Scientist: A tryptophan ends the target's tail and rests against the antibody's light-chain framework, while the antibody's loops reach the target's helices. The target is a small hydrophilic protein from Xylophilus, possibly just one domain of it.

Target sequence: MTTPDTAASLALKLKWISQQFARDLPNLAPAERQRRERELADAERALRERMAEDADDSGPGAVPWN

Starting antibody Fv: VH: QVQLQESGPGLVKPSETLSLTCTVSGGSISKSRYFWGWIRQPPGKGLEWIGSIDANGNTYYNPSLKSRVTISVDTSKNQFSLKMNSMTAADTAVYYCARIFVFVLFGDIITPLAIFDYWGQGTLVTVSS VL: QSALTQPPSVSGAPGQRVAISCTGSSANIGAGNSVHWYQQLPRTAPKLLIYGNDKRPSGVPDRFSGSQSGTSASLVITGLQPEDEADYFCQSDPSIDTPTVFGTGTKVTVL

Computed backbone of the complex, before any changes:
């Protein structure tokens, strides 16, 4: 699996990391907590970098409505 | 404005493979912020997500269908496609393609949303002998 | 996996308030996945109505509102209009291990 991530796929990965960290947090040892924090920060950085490369101004509100 | 249009046969025999194509116009399928999805709706029933693909070919499938579904993208034609093997009468449905916009809310916690914001008109696929 | 649970139907007279529940589980709505809502008029494709639990796309009337609490979400229509007669579906937000799940759908009837 060497397919490059898109902003869309990075967003899913970020969500996964964030949800698992929140669920596990009450029982994490300090070293593992710190490791998870770095993983989350790295995923956020990757997403921000990929989004900065794309200029997509279309929002969900672009859908026509009566 | 972005428009999506499904194309493919409306009648499929049992055990055969469904093949549908979605043509995207008014926007580029190559944009990094989108998934492109397939959804089906049996007559008179609810919506079932089949799977999604991004511009780079990363695929995500409904676990209940994954063994018989393949979604592909052709960025040069601005199209994405669905193949579903081993069709049965239970697979009779209107099939929709849709754009899934990934919208990121920045706050104390970064919250990505995946929103089906543009849909095709749908195509009825009937599985019958 | 399992569809989000919605009542099969709700009804109201013009001008009244109706509410549609969308009940999930700790694995989807309860895990912090956002809920989106779609309106499906007869013989048409669904159309986005509410996203991110409570946000309206541009042009959607403010009589439509959404909320989320715990493992459930709710869509409220105030000032019910005849043109609001449609099917309404909730959808939970996906992640890598949590697939997109739609609700079972609710038919709104305007009396």
């Amino acid at each position: 699996m060497t397919t490059p991530d898109t902003a869309a796929s990075l967003a899913l990965k970020l969500k996964w990391i964030s949800q698992q960290f929140a669920r596990d947090l009450p029982n994490l040892a300090p070293a593992e907590r710190q490791r998870r924090e770095r993983e989350l920060a790295d995923a956020e950085r990757a997403l921000r970098e990929r989004m900065a490369e794309d200029a997509d101004d279309s929002g969900p509100g672009a859908v026509p409505w009566n | 404005q972005v428009q999506l249009q499904e194309s493919g046969p409306g009648l499929v025999k049992p055990s055969e493979t469904l093949s549908l194509t979605c043509t995207v116009s008014g926007g580029s399928i190559s944009k990094s912020r989108y998934f492109w999805g397939w959804i089906r709706q049996p007559p008179g029933k609810g919506l079932e997500w089949i799977g999604s693909i991004d511009a780079n070919g990363n695929t995500y499938y409904n676990p209940s269908l994954k063994s018989r579904v393949t979604i592909s993208v052709d960025t040069s034609k601005n199209q994405f496609s669905l193949k579903m093997n081993s069709m049965t009468a239970a697979d009779t449905a209107v099939y929709y393609c849709a754009r899934i916009f990934v919208f990121v809310l920045f706050g104390d916690i970064i919250t990505p949303l995946a929103i089906f914001d543009y849909w095709g008109q749908g195509t009825l696929v009937t599985v019958s002998s | 996996q399992s569809a989000l649970t919605q009542p099969p139907s709700v009804s109201g007279a013009p001008g009244q308030r109706v509410a549609i529940s969308c009940t999930g589980s700790s694995a989807n709505i309860g895990a912090g996945n956002s809920v989106h809502w779609y309106q499906q008029l007869p013989r048409t494709a669904p159309k986005l109505l509410i996203y991110g639990n409570d946000k309206r796309p541009s042009g959607v009337p403010d009589r439509f509102s959404g909320s989320q609490s715990g493992t459930s979400a709710s869509l409220v229509i105030t000032g019910l209009q005849p043109e609001d007669e449609a099917d309404y579906f909730c959808q939970s937000d996906p992640s890598i291990d949590t697939p997109t799940v739609f609700g079972t759908g609710t038919k709104v009837t305007v009396l």

Numbering runs sequentially along each chain. How should I read the outcomes?

Colleague: Every structure and outcome reflects a computed picture of the interface, with nothing measured in a lab. Each trial is compared with the parent, the best design so far.

Scientist: Heavy-chain Phe106, in CDR-H3, lies against target Arg48 and Met51. What does p.Phe106Gln do?

Colleague: Predicted affinity holds about steady, and the parent stays. Glutamine finds no lasting contact, which suggests the ring's contacts are dispensable.

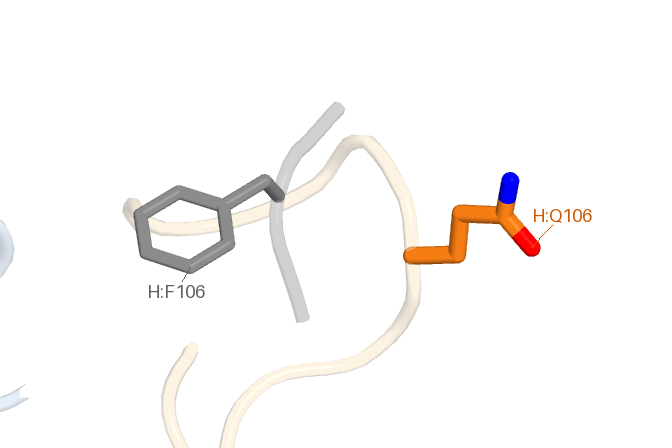
Heavy-chain p.Phe106Gln, with the old binder overlaid on the new pose, shows the old side chain in gray and the new in orange; target residues, blue in close-ups, are too distant to appear. The close-ups each come from a single predicted structure, whose polar contacts are dashed; a bond that most other predictions lack is treated as absent in the text.

Scientist: And light-chain p.Thr98Asn, where the CDR-L3 threonine has no stable target contact?

Colleague: It scores about level with the parent and is not kept. Asparagine also stays clear of the target, probably explaining the indifference.

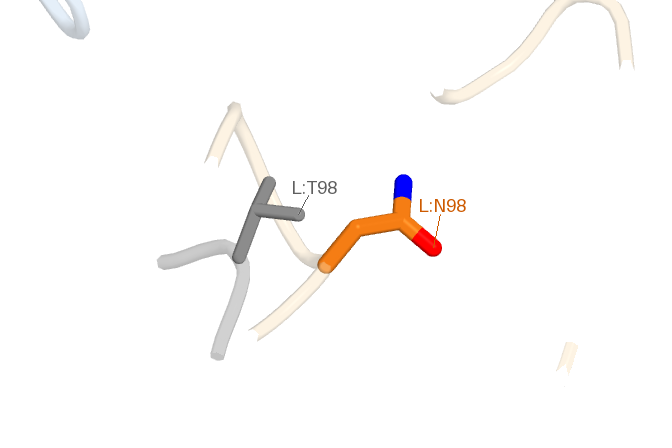
Light-chain p.Thr98Asn, with no target residue near enough to draw.

Scientist: What about heavy-chain p.Phe106Leu, again replacing the ring beside target Arg48 and Met51?

Colleague: Predicted affinity is essentially unchanged, so the parent stands. Leucine loses those contacts just as glutamine does, so this position seems to contribute little.

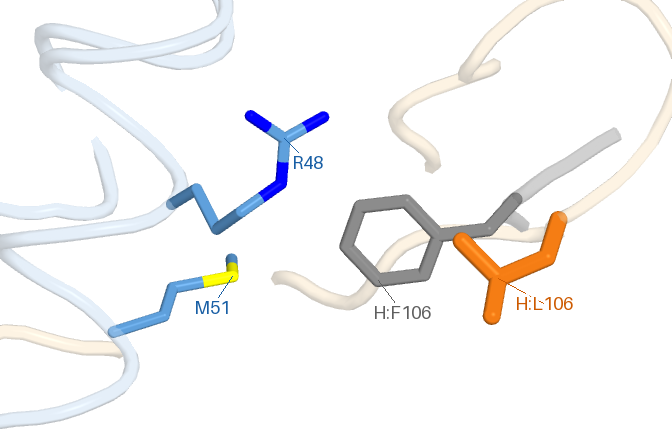
Heavy-chain p.Phe106Leu beside target Arg48 and Met51.

Scientist: Next come heavy-chain p.Val102Leu and p.Asp117Glu with light-chain p.Ile96Leu. On the target, the valine touches Ala8, the aspartate grazes Gly59 and Val63, and the isoleucine meets Leu12, Lys13 and Trp16.

Colleague: Predicted affinity falls. Heavy-chain Leu102 shifts to target Ala7 and Ala11, the glutamate skims target Pro60 and Gly61, and light-chain Leu96 retains only target Trp16. The altered shapes may fit the helix less well, but no single edit can be blamed.

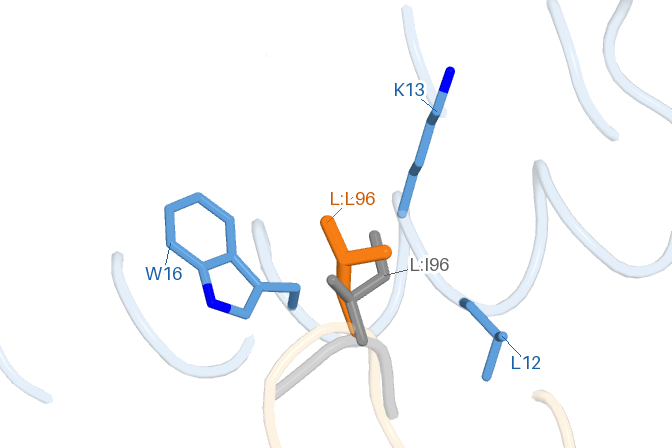
Light-chain p.Ile96Leu with target Leu12, Lys13 and Trp16.

Scientist: How about heavy-chain p.Arg33Lys, p.Tyr34Phe and p.Phe101Ile? The arginine touches target Met51, the tyrosine brushes target Ala8 and Ser58, and the phenylalanine covers target Gly59 and Pro60.

Colleague: Together they score below the parent. Lysine moves to target Trp65, the new phenylalanine grazes target Ala8, and isoleucine has no lasting contact. Losing a flat ring against the tail may matter, though this trial cannot isolate it.

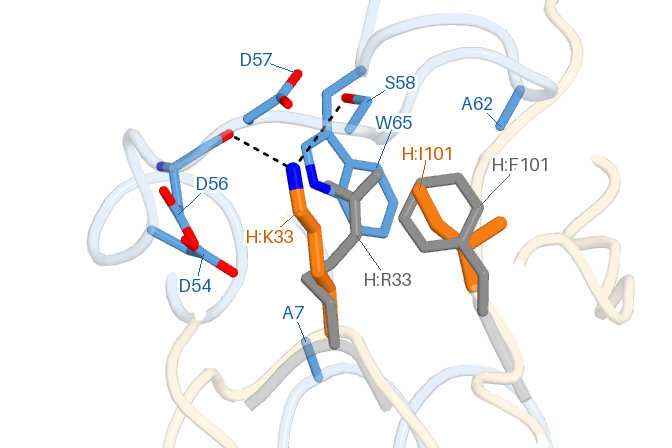
Heavy-chain p.Arg33Lys and p.Phe101Ile amid target residues including Asp54, Asp57 and Trp65.

Scientist: Take heavy-chain p.Ser32Gln and p.Arg99Gln with light-chain p.Asp93Trp. The serine hydrogen-bonds to target Ala7, Ala8, Arg50 and Asp54, the arginine has no stable contact, and the aspartate forms a salt bridge with target Lys15.

Colleague: Predicted affinity falls. Heavy-chain Gln32 keeps the backbone pairing with target Ala7 and Ala8. Tryptophan lies against target Leu12 and Lys15, bonding to the lysine through its backbone, but cannot balance its charge. That is one plausible cost among these edits.

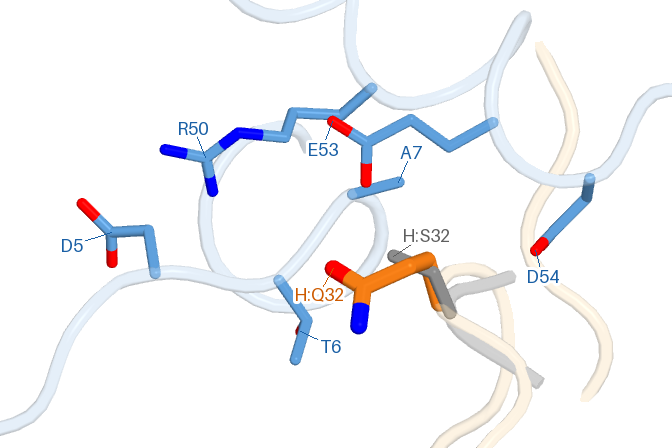
Heavy-chain p.Ser32Gln near target Thr6, Ala7, Arg50 and Asp54.

Scientist: Heavy-chain Phe35, in CDR-H1, sits against target Ala8, Ser9 and Leu12. What follows from p.Phe35Tyr?

Colleague: It scores below the parent. No reliable pose emerges, so the new contacts are unknown. Perhaps the added hydroxyl lacks room or a bonding partner against this largely nonpolar patch.

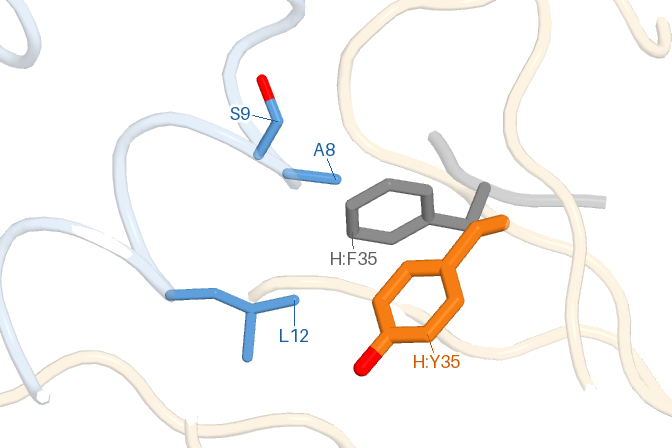
Heavy-chain p.Phe35Tyr with target Ala8, Ser9 and Leu12.

Scientist: Suppose heavy-chain p.Phe101Gln joins light-chain p.Asp93Val and p.Ile96Leu. On the target, the ring covers Gly59 and Pro60, the aspartate pairs with Lys15, and the isoleucine touches Leu12, Lys13 and Trp16.

Colleague: Predicted affinity falls sharply, and the pose is too uncertain to read. Disturbing tail packing, a salt bridge and helix packing at once may be too much, but their separate costs are unknown.

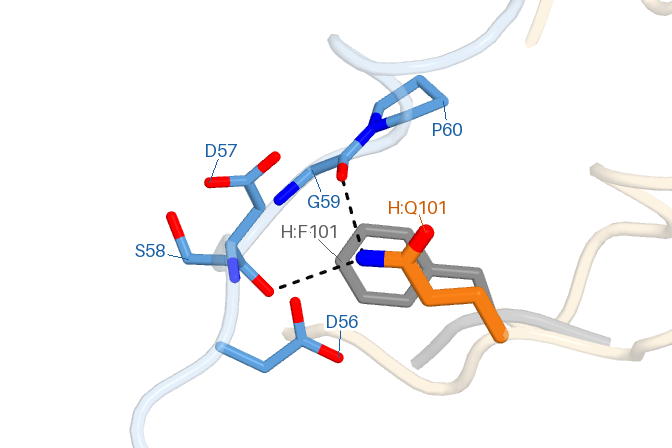
Heavy-chain p.Phe101Gln beside target Asp56 through Pro60.

Scientist: What about heavy-chain p.Ser32Ile alone, replacing the serine bonded to target Ala7, Ala8, Arg50 and Asp54?

Colleague: It roughly ties with the parent, which stays. Isoleucine preserves the backbone pairing and leans on target Thr6, Ala7, Arg50 and Asp54. Packing may compensate for the lost side-chain hydrogen bonds.

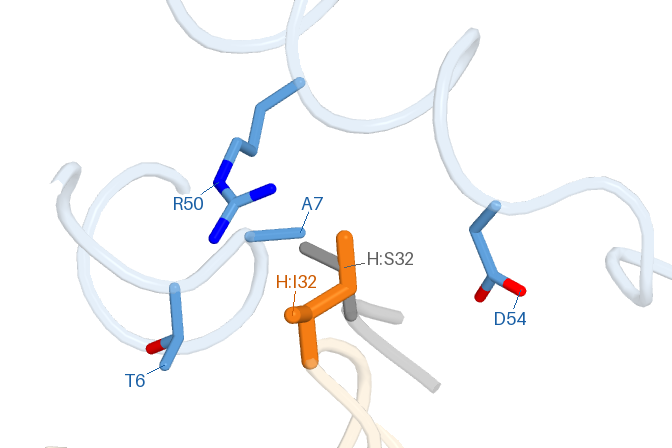
Heavy-chain p.Ser32Ile among target Thr6, Ala7, Arg50 and Asp54.

Scientist: And heavy-chain p.Arg33Ile, where arginine rests on target Met51?

Colleague: Predicted affinity falls, with no dependable pose to explain why. Arginine's reach and charged tip may suit the nearby acidic stretch of the target better than a short, branched hydrocarbon does.

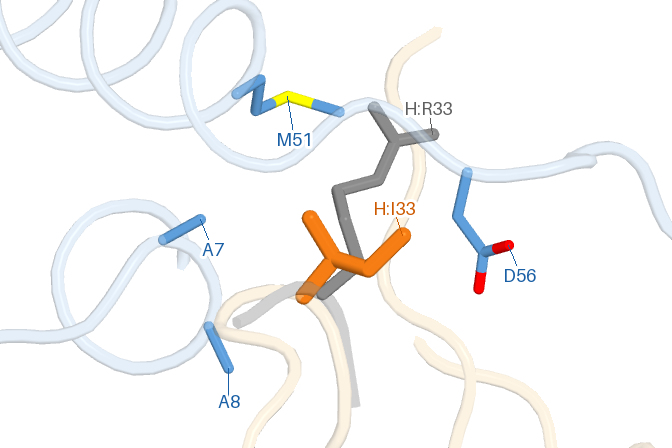
Heavy-chain p.Arg33Ile with target Ala7, Ala8, Met51 and Asp56.

Scientist: Heavy-chain Ala114, in CDR-H3, makes no lasting target contact. How does p.Ala114Leu fare?

Colleague: Predicted affinity rises, and this becomes the parent. Leucine only grazes target Leu12, but heavy-chain Asp117 gains contacts with target Pro60 and Gly61, and heavy-chain Tyr118 also reaches that glycine. The larger side chain may help indirectly, settling the loop against the tail.

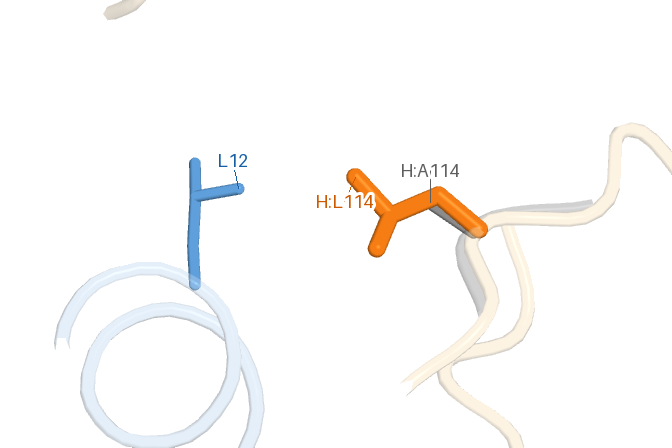
Heavy-chain p.Ala114Leu near target Leu12.

Scientist: In this parent, light-chain Ile96 touches target Trp16 and Gln20, and its backbone bonds to target Gln19. What does p.Ile96Val change?

Colleague: Predicted affinity hardly moves, and isoleucine stays. Valine makes the same contacts, so the extra carbon appears unnecessary.

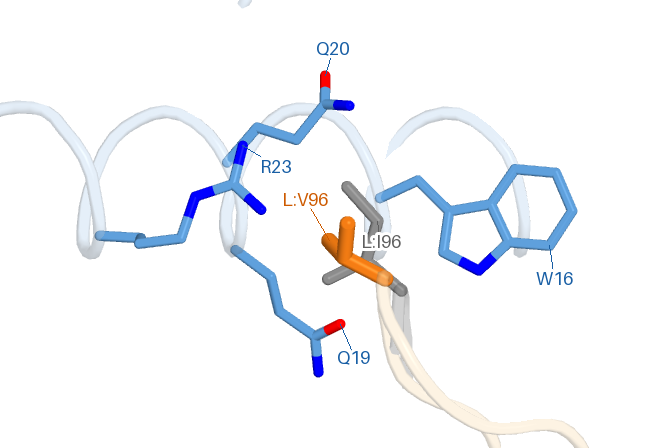
Light-chain p.Ile96Val with target Trp16, Gln19, Gln20 and Arg23.

Scientist: Heavy-chain p.Asp108Arg reverses a CDR-H3 charge that has no stable target contact. What happens?

Colleague: It scores above the parent and is carried forward. Arginine has no stable contact either. Light-chain Asn33 gains a hydrogen bond to target Lys15 while other contacts disappear, so the contacts offer no clear explanation. Longer-range attraction to the target's acidic residues is one possibility.

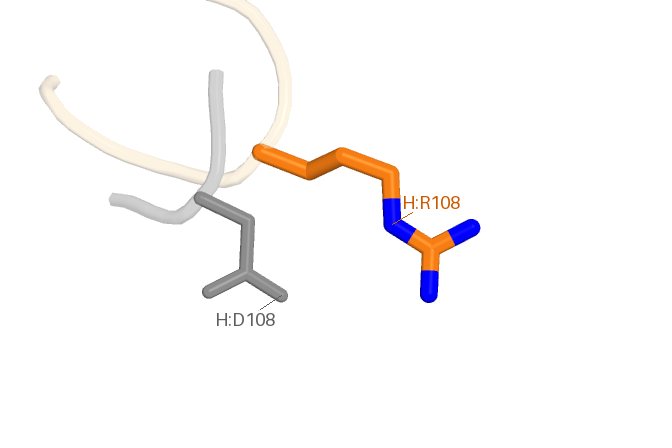
Heavy-chain p.Asp108Arg, with no target residue within drawing range.

Scientist: Now consider heavy-chain p.Ser32Tyr and p.Ala55Gly with light-chain p.Asp97Gln. The serine bonds to target Ala7, Ala8 and Asp54, the alanine brushes target Thr6, and the aspartate forms a salt bridge with target Arg23.

Colleague: That scores far below the parent and yields no trustworthy pose. Tyrosine could crowd the start of the helix, glycine could loosen CDR-H2, and glutamine gives up a charge pair. Any of these might contribute.

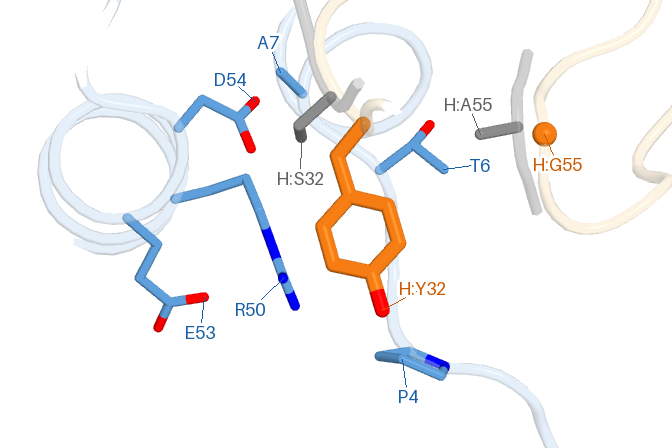
Heavy-chain p.Ser32Tyr and p.Ala55Gly near target Pro4, Thr6, Ala7, Arg50 and Asp54.

Scientist: Heavy-chain Tyr34 now touches and hydrogen-bonds to target Asp57. What about p.Tyr34Arg?

Colleague: Predicted affinity stays about the same, so the parent remains. Arginine forms salt bridges with target Asp56 and Asp57. These may merely replace what tyrosine offers, since pairing charges also costs them their contact with water.

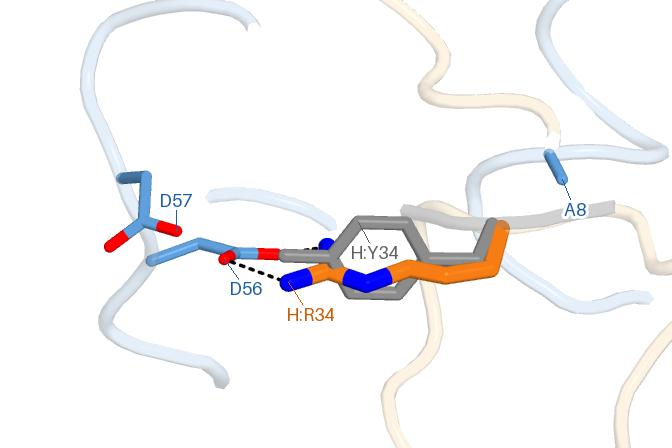
Heavy-chain p.Tyr34Arg with target Ala8, Asp56 and Asp57.

Scientist: What of heavy-chain p.Phe101Tyr, p.Pro112Val and p.Phe116Ile? The first ring covers target Asp57, Gly59 and Pro60, the proline meets target Ala11 and Lys15, and the second ring has no lasting contact.

Colleague: Predicted affinity rises, and all three enter the parent. Tyrosine keeps the ring's contacts and adds a hydrogen bond to target Asp57. Valine keeps proline's contacts and adds a backbone bond to target Lys15, while isoleucine stays off the target. Either bond could help, but the credit belongs to the set.

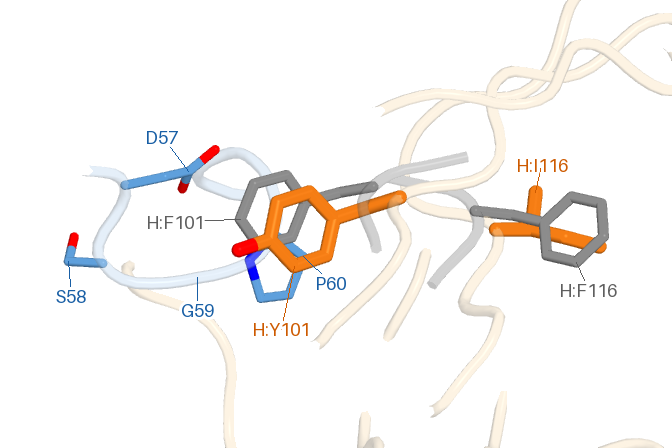
Heavy-chain p.Phe101Tyr and p.Phe116Ile with target Asp57 through Pro60.

Scientist: How does light-chain p.Asp93Gln do alone, replacing the aspartate paired with target Lys15?

Colleague: It scores below the parent. Glutamine only skims the lysine, and a new bond to it from light-chain Asn33 apparently cannot compensate. The negative charge probably matters, although hydrogen bonds to target Ser9 and Asp57 also vanish.

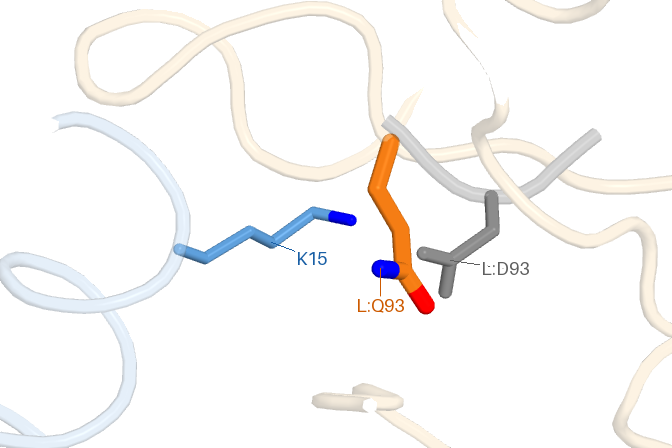
Light-chain p.Asp93Gln beside target Lys15.

Scientist: Heavy-chain Leu114 now rests against target Leu12. And p.Leu114Tyr?

Colleague: Predicted affinity falls. Tyrosine still reaches target Leu12, but target Lys15 loses its salt bridge with light-chain Asp93 and its bond to heavy-chain Val112, despite gaining one to light-chain Asn33. Leucine may fill a space that alanine leaves empty and tyrosine overcrowds.

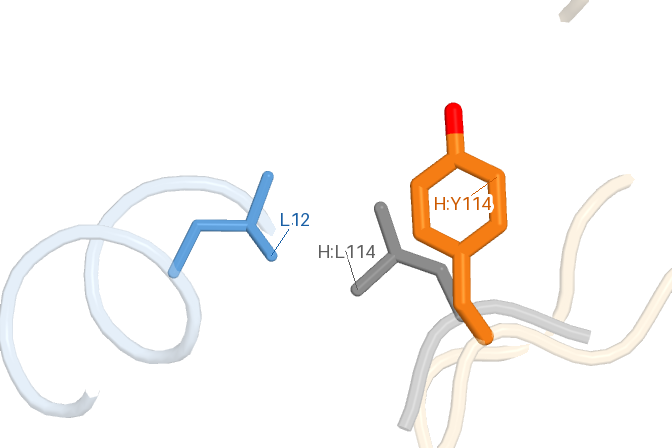
Heavy-chain p.Leu114Tyr against target Leu12.

Scientist: Which design comes out best overall?

Colleague: The one carrying heavy-chain p.Phe101Tyr, p.Asp108Arg, p.Pro112Val, p.Ala114Leu and p.Phe116Ile. It scores far above the start, and its interface is predicted with confidence.

Final sequence: VH: QVQLQESGPGLVKPSETLSLTCTVSGGSISKSRYFWGWIRQPPGKGLEWIGSIDANGNTYYNPSLKSRVTISVDTSKNQFSLKMNSMTAADTAVYYCARIYVFVLFGRIITVLLIIDYWGQGTLVTVSS VL: QSALTQPPSVSGAPGQRVAISCTGSSANIGAGNSVHWYQQLPRTAPKLLIYGNDKRPSGVPDRFSGSQSGTSASLVITGLQPEDEADYFCQSDPSIDTPTVFGTGTKVTVL

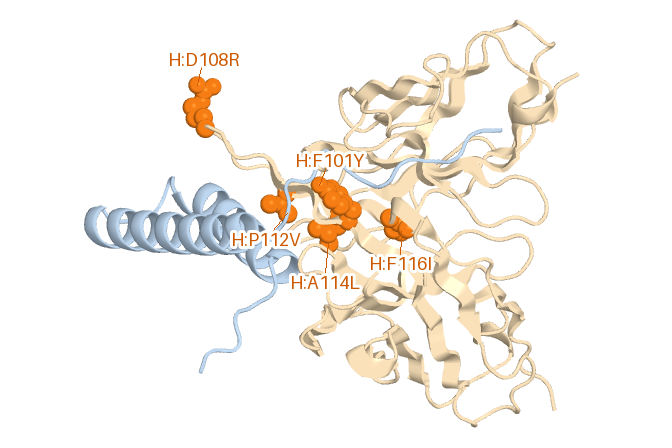
The whole final complex, with the target pale blue, the binder pale orange and side chains that differ from the start as orange spheres.

Scientist: So what does this target want from a binder?

Colleague: Along its first helix, the predictions favor a negative charge at light-chain 93 for target Lys15, and nonpolar side chains of fitting size, heavy-chain Phe35 and Leu114, around target Leu12. Heavy-chain 32 pairs its backbone with target Ala7 and Ala8, and accepts serine or isoleucine. Isoleucine or valine suits light-chain 96 beside target Trp16, and light-chain Asp97 pairs with target Arg23.

Along the tail, they favor an aromatic ring at heavy-chain 101 over target Gly59 and Pro60, with tyrosine also bonding to target Asp57, though that evidence comes from combined edits. The light-chain framework cradles target Trp65, but no trial tests it. Arginine is favored over aspartate at heavy-chain 108, while heavy-chain 106 is tolerant.

The predictions argue against neutralizing light-chain Asp93, putting tyrosine at heavy-chain 35 or 114, or replacing heavy-chain Arg33 with isoleucine.